The target was glutathione peroxidase from Polaromonas.

Target sequence: MNETPQIPPLPDRLSIDPRSPYHMAAVFEHDVCIRLKDKERLDVYEYCISEGWVKVPAGKSLDRKGYPLLIKLTGKVEAFYR

Starting nanobody (VHH), numbered sequentially along the chain: EVQLVESGGGLVQAGGSLGLSCSASGLPVRFLLMGWYRQAPGKQREFVARIGIFGGTDYADTVKGRFTISRDNAKNTVYLQMNSLKPEDTAVYYCSSDTQDDVGYWGQGTLVTVSS

This is the structural model for those sequences.
């Protein structure tokens, strides 16, 4: 009997990038809402609650795998399932 | 290069429903901030709906409760379901991929006409 919970707890740090050690595929089976400084952001690719930042696109530039180049924005971070 | 192609526009009577599709190429839609904008004749292009990288959604107040944005990652397609349509919803609808603060890519647009 080794099934994980149906909805895993949201981690302190989470990335959409499957190459990242902070990627958790099971979380992305669900929709996740992110706030930075109490304002919802829809363009978050990675967050860290304890360190207080999110990473968002730095414009239209893409890497070779088609992912946007990212910049870090600092502030209070909240994450929750929709 | 990301390319976006809208479809599903047409003529519909007020009170009716219409579903729009946006097929993407060049990147999986699951990794893009996808949205819909619209432009009526003589007016500026306005935000309609968007679906976030992690799956959150946002809607313009004028469409909230009537329109639903959704995503099918397997088909690399984003949808806009439009219910309870009004003549003021008449516009060219554009699929977009953007940052929250700026739009990076646009489709060609699909015309929706709502008759009274």
């Amino acid at each position: 009997m080794n099934e994980t919970p149906q909805i895993p707890p949201l981690p302190d740090r989470l990335s959409i990038d499957p190459r990242s050690p902070y990627h958790m595929a099971a979380v992305f089976e669900h929709d996740v809402c992110i706030r930075l400084k109490d304002k919802e952001r829809l363009d978050v690719y990675e967050y860290c609650i304890s360190e207080g930042w999110v990473k968002v696109p730095a414009g239209k530039s893409l890497d070779r795998k088609g992912y946007p180049l990212l910049i870090k924005l600092t502030g209070k971070v909240e994450a929750f399932y929709r | 290069e990301v390319q976006l192609v809208e479809s599903g526009g047409g003529l519909v009577q007020a009170g009716g429903s219409l579903g729009l599709s946006c097929s993407a190429s060049g990147l999986p839609v699951r990794f893009l901030l996808m949205g819909w904008y619209r432009q009526a004749p003589g007016k500026q292009r306005e935000f309609v709906a968007r679906i976030g990288i992690f799956g959150g959604t946002d809607y313009a107040d004028t469409v909230k409760g009537r329109f639903t944005i959704s995503r099918d990652n397997a088909k690399n397609t984003v949808y806009l379901q439009m219910n309870s349509l009004k003549p003021e919803d008449t516009a060219v609808y554009y699929c977009s991929s953007d940052t929250q603060d700026d739009v990076g890519y646009w489709g060609q647009g699909t015309l929706v006409t709502v008759s009274s």

All structures and binding effects described here were computed, and would need to be confirmed by experiment.

The variant p.Leu27Thr left computed binding essentially unchanged from the starting design. In the binder's CDR1, Leu27 had rested against Gly66 in a target loop, whereas the shorter, more polar threonine only grazed it. That contact therefore appeared to contribute little, and the mutation was not retained.

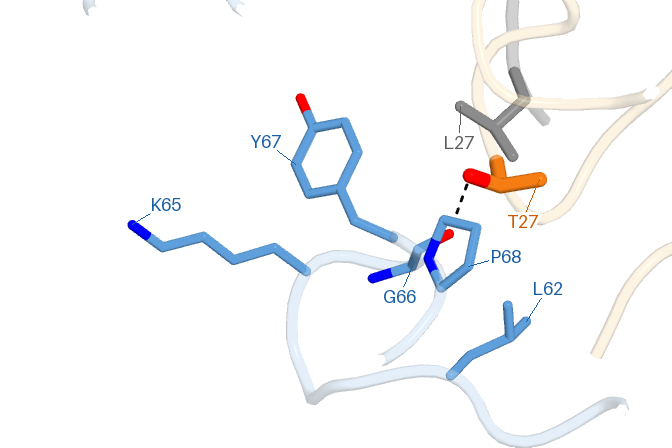
The p.Leu27Thr site near target Gly66 and Tyr67, with the old side chain in gray, the new one in orange and target residues in blue. These views use one predicted model apiece and draw its polar contacts as dashes; the description keeps to bonds found in a majority of the models.

With p.Phe54Tyr + p.Gly104Ser, the modelled interaction got weaker. Phe54, in CDR2, had sat in a largely hydrophobic pocket formed by target Leu14, Ile16, Phe28, Val32, Ile34, Val44, Tyr45 and Tyr47, with a main-chain hydrogen bond to Val32. Tyrosine kept most of this arrangement and added hydrogen bonds to the backbone of target Leu14 and Tyr45, but no longer lay against Ile16. In CDR3, Ser104 preserved the glycine's backbone hydrogen bond to target Lys60 and also packed against that residue. Elsewhere, binder Gly56 gained a backbone hydrogen bond to target Asp31, and binder Leu27 left target Gly66. Burying a hydroxyl may have cost more than the new bonds returned, although the two mutations were not separated. The starting design was kept.

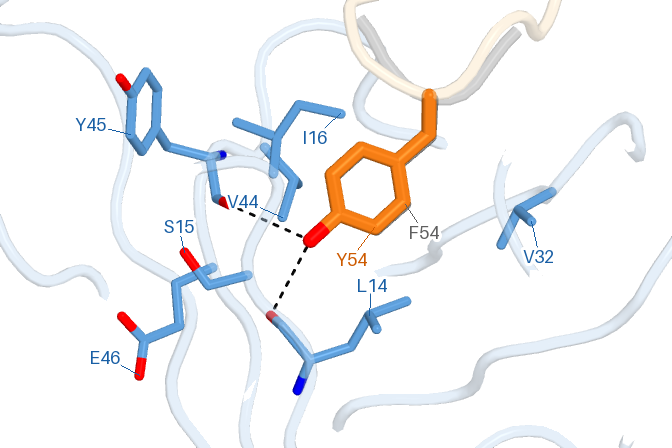
The p.Phe54Tyr substitution among target Leu14, Ile16, Val32, Val44 and Tyr45.

Computed binding went up with p.Arg30Glu. Arg30, in CDR1, had only brushed target Ile16 and Phe28, and glutamate kept just a faint contact with Ile16. These contacts did not explain the gain, which may have come from the charge reversal or from an effect on the loop itself. This variant became the best design so far, and Glu30 was carried forward.

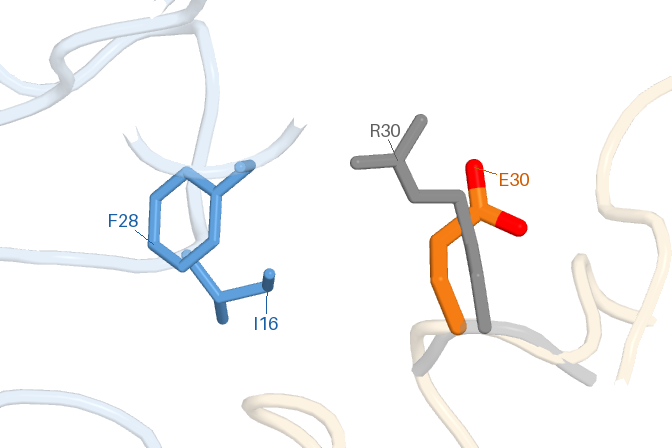
The p.Arg30Glu substitution beside target Ile16 and Phe28.

Adding p.Leu33Ile + p.Phe54Arg made the modelled interaction much weaker. The binder could no longer be placed reliably on the target, so no new contacts could be read. Previously, Leu33 in CDR1 had leaned on target Leu42, and Phe54 had filled the hydrophobic pocket. Introducing a charged arginine at that nonpolar site was the likelier cause, but the altered branching at position 33 could also have mattered. Both mutations were discarded.

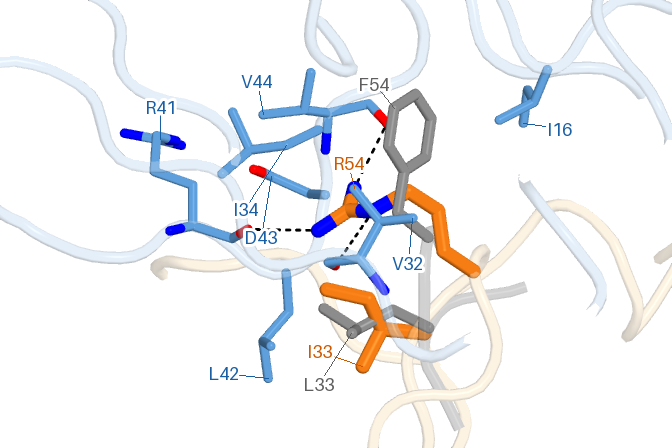
The sites of p.Leu33Ile + p.Phe54Arg, with target Ile16, Val32, Ile34, Leu42 and Val44.

For p.Arg50Tyr, computed binding fell sharply. Both the original CDR2 arginine and the tyrosine lay against target Leu42, and binder Phe31 even gained contact with target Tyr45, so the contacts gave no clear reason for the loss. The position may have needed arginine's charge, or a flexible chain that could fit around the leucine better than a rigid ring. Arg50 was retained.

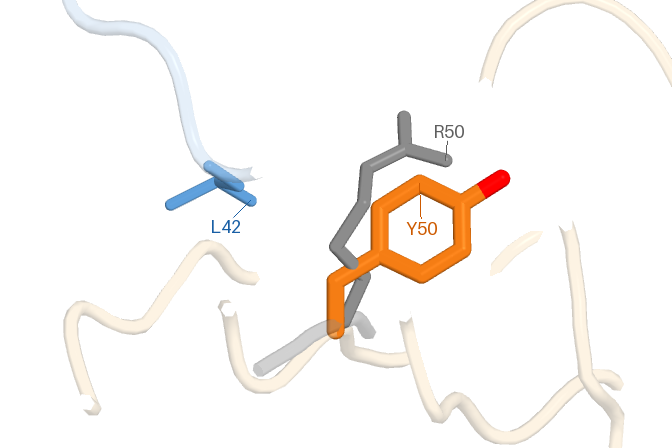
The p.Arg50Tyr substitution next to target Leu42.

The combination p.Gly55Glu + p.Thr57Ile also weakened the modelled interaction greatly, leaving no dependable binding geometry. Both CDR2 residues had been at the margin of the interface, Gly55 near target Asp31, Val32 and Arg82, and Thr57 near target Glu40, Leu42 and Arg82. Glutamate may have been repelled by Asp31, or the loop may have required glycine's flexibility directly after Phe54. The effect of the isoleucine could not be distinguished, and neither mutation was kept.

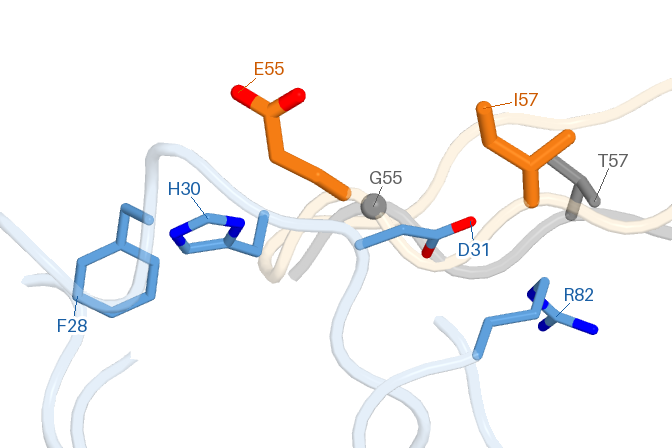
The sites of p.Gly55Glu + p.Thr57Ile, with target Phe28, His30, Asp31 and Arg82.

On its own, p.Gly52Asp caused a large drop in computed binding. Gly52, in CDR2, had made only glancing contact with target Leu42, yet with aspartate the complex could not be modelled with confidence. A charged side chain probably had too little room beside the leucine, or disturbed the loop that presented binder Ile53 and Phe54. The glycine stayed.

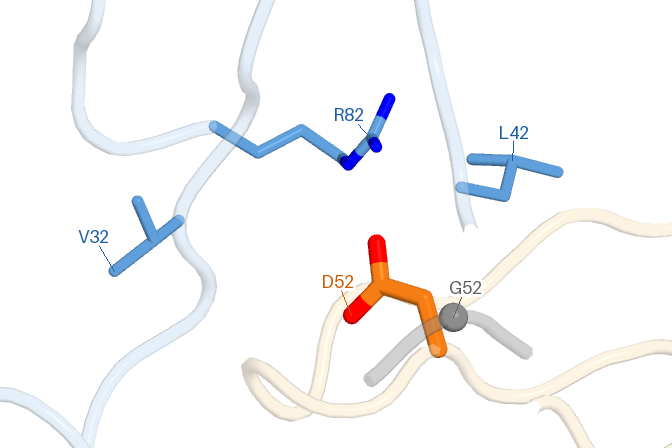
The p.Gly52Asp site near target Val32, Leu42 and Arg82.

The modelled interaction was far weaker with p.Leu33Asn + p.Asp58Val. Asn33 still met target Leu42, as the leucine had, and Val58 in CDR2 lay more firmly against Leu42 than the aspartate had. Binder Phe31 exchanged its contact with target Pro18 for one with Tyr45. A polar amide was plausibly a poor partner for Leu42, though removal of the charge at position 58 may have contributed. The pair was rejected.

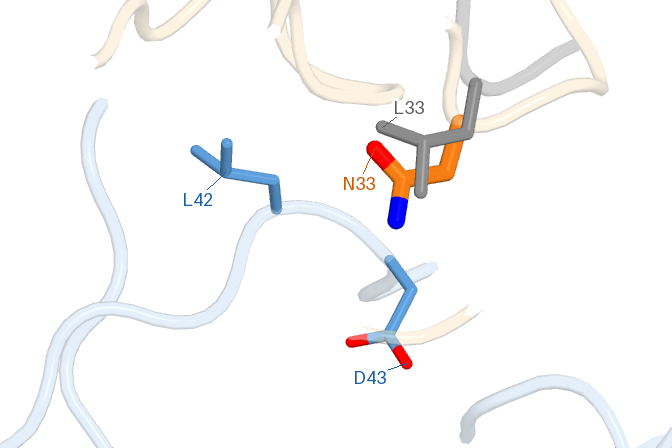
The p.Leu33Asn substitution beside target Leu42 and Asp43.

No appreciable change in computed binding followed p.Gln100Asn + p.Val103Pro, both in CDR3. In the best design so far, Gln100 only skimmed target Arg41 and Asp43, and asparagine did the same. Val103 had no persistent target contact, while proline came lightly against target Lys60. Binder Thr99 gained a hydrogen bond to the backbone of target Gly59. These peripheral adjustments apparently amounted to little and were not adopted.

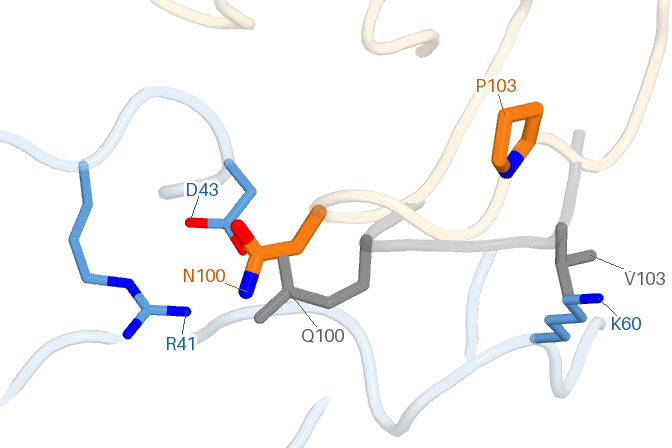
The p.Gln100Asn + p.Val103Pro substitutions, with target Arg41, Asp43 and Lys60.

Computed binding went down steeply with p.Phe31Leu + p.Ile53Leu. Phe31, in CDR1, had covered target Ile16, Pro18 and Tyr67. Leucine kept the Tyr67 contact and the backbone hydrogen bond to target Tyr45, against which it also packed, but it lost Ile16 and Pro18. In CDR2, Leu53 preserved the isoleucine's contacts with target Ile16, Asp43 and Tyr45 and its main-chain bond to Leu42, but lost Val44. Binder Leu27 also parted from target Tyr67. Since both replacements were hydrophobic, the result suggested that side-chain shape mattered at one or both sites. Neither was retained.

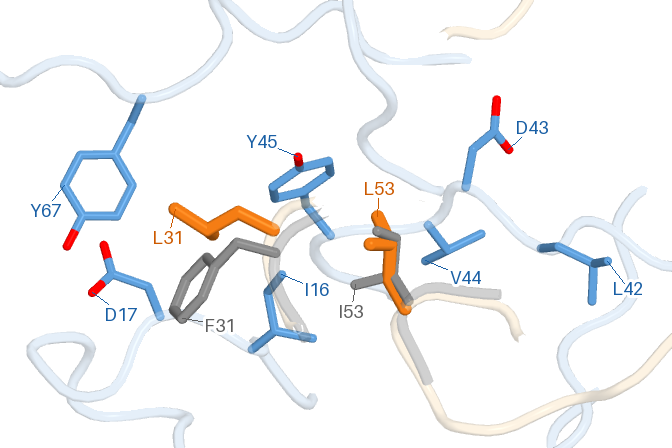
The p.Phe31Leu + p.Ile53Leu substitutions, with target Ile16, Asp43, Val44, Tyr45 and Tyr67.

With p.Pro28Ile + p.Gln100Asn, the modelled interaction got much stronger. Pro28, in CDR1, had scarcely reached target Tyr67, whereas isoleucine settled against both Gly66 and Tyr67. Asn100 formed a hydrogen bond to target Arg41 in place of the glutamine's loose contact. Binder Phe31 gained packing with target Tyr45 and Pro68, and binder Leu32 with target Pro57. These gains came despite loss of the contact between binder Leu27 and target Tyr67, and of the backbone bonds from binder Phe31 and Phe54 to target Tyr45 and Val32, respectively. Asn100 had brought no benefit alongside Pro103, which hinted that improved CDR1 packing was important, but neither mutation was tested alone. Both were carried forward in the new best design so far.

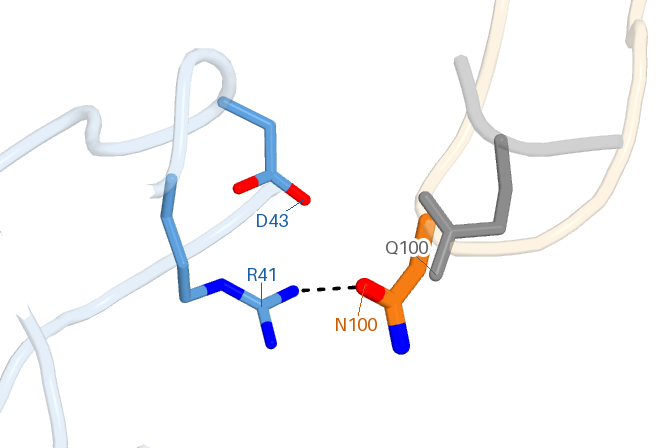
The p.Gln100Asn substitution beside target Arg41 and Asp43.

Against this updated design, p.Leu32Arg + p.Gly104Leu left computed binding about level. In CDR1, Arg32 traded the leucine's packing against target Pro57 and Pro68 for a hydrogen bond to the backbone of Gly59. Leu104 made the opposite trade, giving up the glycine's backbone bond to target Lys60 and lying against Gly59 and Lys60. Binder Thr99 lost contact with target Gly59, and binder Tyr105 lost its bond to the target Lys60 backbone. Gains and losses seemed to balance, and the variant was set aside.

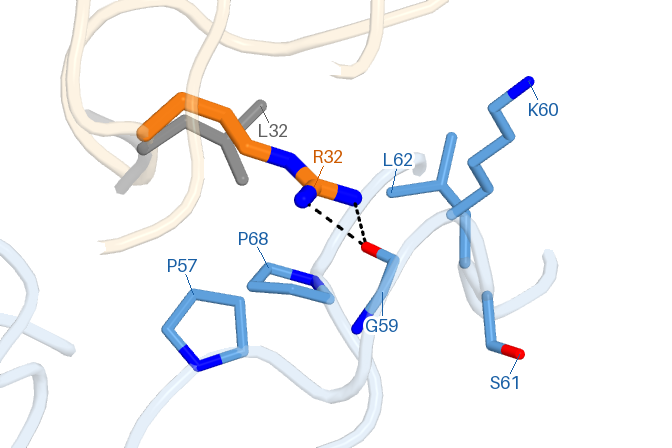
The p.Leu32Arg substitution near target Pro57, Gly59, Lys60 and Pro68.

The modelled interaction likewise held steady with p.Leu32Arg + p.Gly56Ala. Arg32 again exchanged the target prolines for the backbone of Gly59. In CDR2, Gly56 had lightly touched target Asp31 and Leu42, while alanine brushed Val32, Cys33, Glu40, Leu42 and Arg82. Binder Phe54 recovered its main-chain bond to target Val32. Position 32 thus appeared to accept either nonpolar packing or a polar contact, and the best design so far was unchanged.

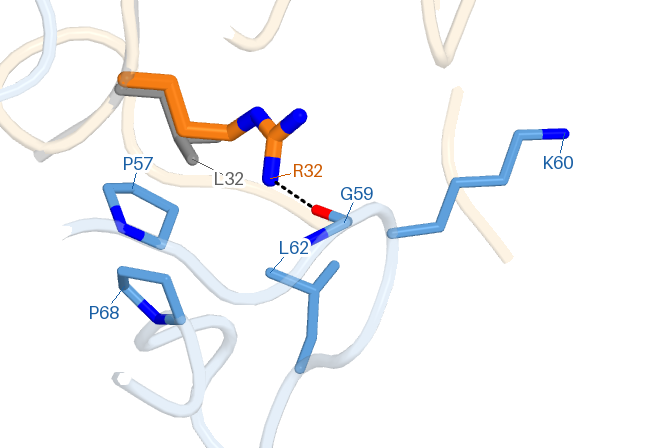
The p.Leu32Arg substitution, with target Pro57, Gly59, Leu62 and Pro68.

Tested alone, p.Gly104Leu made no real difference to computed binding. Leucine again replaced the backbone bond to target Lys60 with packing against Gly59 and Lys60, and binder Thr99 again left target Gly59. Backbone hydrogen bonds appeared between binder Phe54 and target Val32, and between binder Asn100 and target Asp43. This edge of the interface evidently had room for a larger side chain without rewarding it, so Gly104 remained.

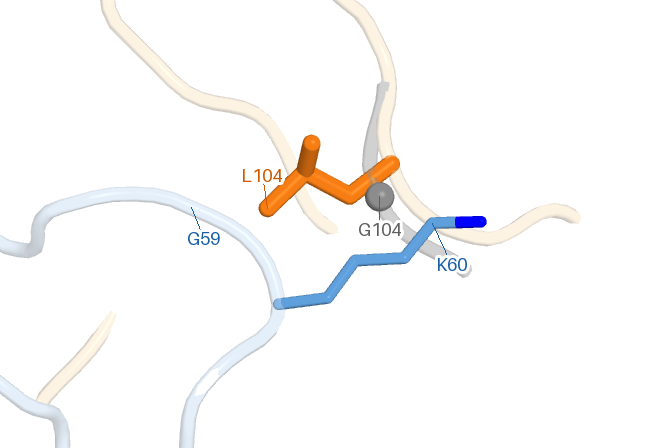
The p.Gly104Leu substitution beside target Gly59 and Lys60.

The mutation p.Gly52Ile made the modelled interaction far weaker. Isoleucine pressed against target Leu42, which glycine had only grazed, and binder Phe31 regained its backbone bond to target Tyr45. However, binder Ile53 lost target Val44 and Pro57, and binder Leu32 also lost Pro57. As both a charged and a hydrophobic replacement had now lowered computed binding, position 52 probably needed glycine's small size or backbone freedom. The mutation was dropped.

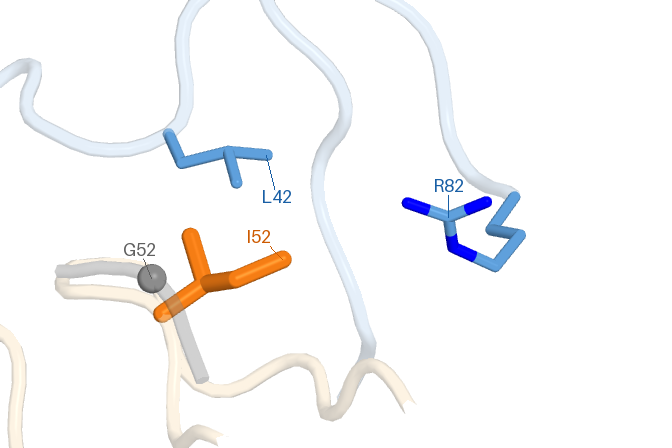
The p.Gly52Ile substitution near target Leu42 and Arg82.

Computed binding rose with p.Gly56Ala + p.Asp98Gly. Ala56 kept the glycine's light contacts with target Asp31 and Leu42 and extended them to Val32, Cys33, Glu40 and Arg82. Position 98, in CDR3, made no lasting target contact as either aspartate or glycine. Its neighbour Thr99, however, moved from target Gly59 onto Asp43 and Pro57, while binder Leu33 lost contact with Asp43 and binder Phe54 regained its main-chain bond to target Val32. Removing the aspartate may have let CDR3 settle closer to the acidic Asp43, although the contribution of each mutation was not isolated. This variant became the best design so far.

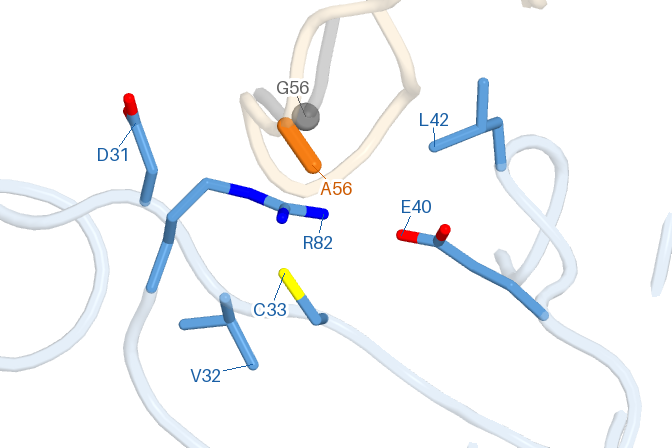
The p.Gly56Ala substitution among target Asp31, Val32, Cys33, Glu40, Leu42 and Arg82.

The modelled interaction got weaker with p.Ile53Thr. Ile53 had packed against target Ile16, Asp43, Val44, Tyr45 and Pro57. Threonine kept only Ile16 and Asp43 of these, while preserving the main-chain bond to target Leu42 and adding hydrogen bonds to the backbone of Leu42 and Val44. Binder Phe31 gained target Asp17, but binder Glu30 lost target Ile16 and binder Phe54 lost target Tyr45. The added polar bonds apparently did not compensate for the lost hydrophobic coverage, and Ile53 was kept.

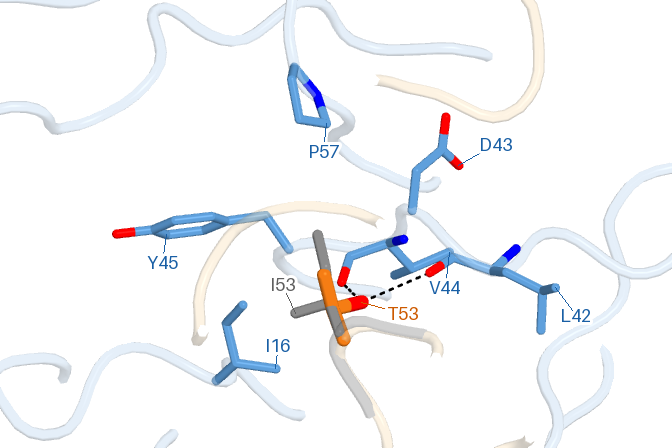
The p.Ile53Thr substitution, with target Ile16, Leu42, Asp43, Val44, Tyr45 and Pro57.

The best design overall carried p.Pro28Ile + p.Arg30Glu + p.Gly56Ala + p.Asp98Gly + p.Gln100Asn. Its interface was modelled with confidence, and its computed binding was far stronger than that of the starting nanobody.

Final sequence: EVQLVESGGGLVQAGGSLGLSCSASGLIVEFLLMGWYRQAPGKQREFVARIGIFGATDYADTVKGRFTISRDNAKNTVYLQMNSLKPEDTAVYYCSSGTNDDVGYWGQGTLVTVSS

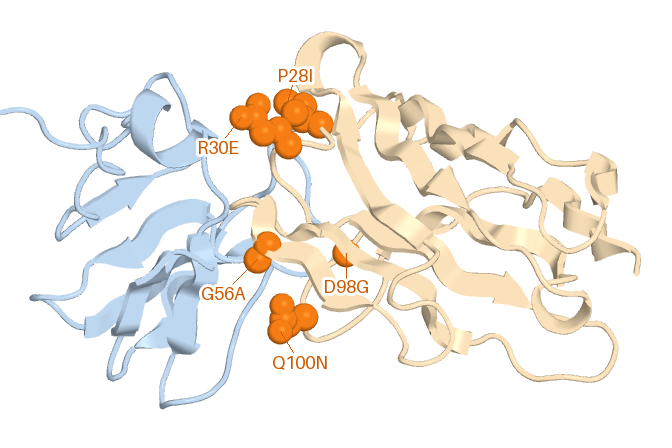
The whole final complex, with the target in pale blue, the binder in pale orange and the side chains that differ from the start as orange spheres.

Overall, the predictions favored a hydrophobic centre supplied by CDR2: Phe54 in the pocket lined by target Leu14, Ile16, Phe28, Val32, Ile34, Val44, Tyr45 and Tyr47, and Ile53 beside it, with their main chains bonded to target Val32 and Leu42, respectively. In CDR1, they favored aromatic Phe31 across target Ile16, Pro18, Tyr45, Tyr67 and Pro68, aliphatic Ile28 against target Gly66 and Tyr67, and glutamate over arginine at position 30. Binder Leu33 and Arg50 covered target Leu42. CDR3 provided a mostly polar rim, with Thr99 and Asn100 at target Asp43, a salt bridge from Asp101 to target Arg41, and Tyr105 at target Lys60.

Binder positions 27, 32 and 104 tolerated the replacements tried, and the favored design had small residues at 56 and 98. The predictions argued against adding a side chain at Gly52, putting tyrosine at 50, or trading the packing of Ile53 for hydrogen bonds. On the less direct evidence of paired mutations, they also disfavored polar or charged residues at 33 and 54, leucine at 31 and 53, and larger residues at 55 and 57.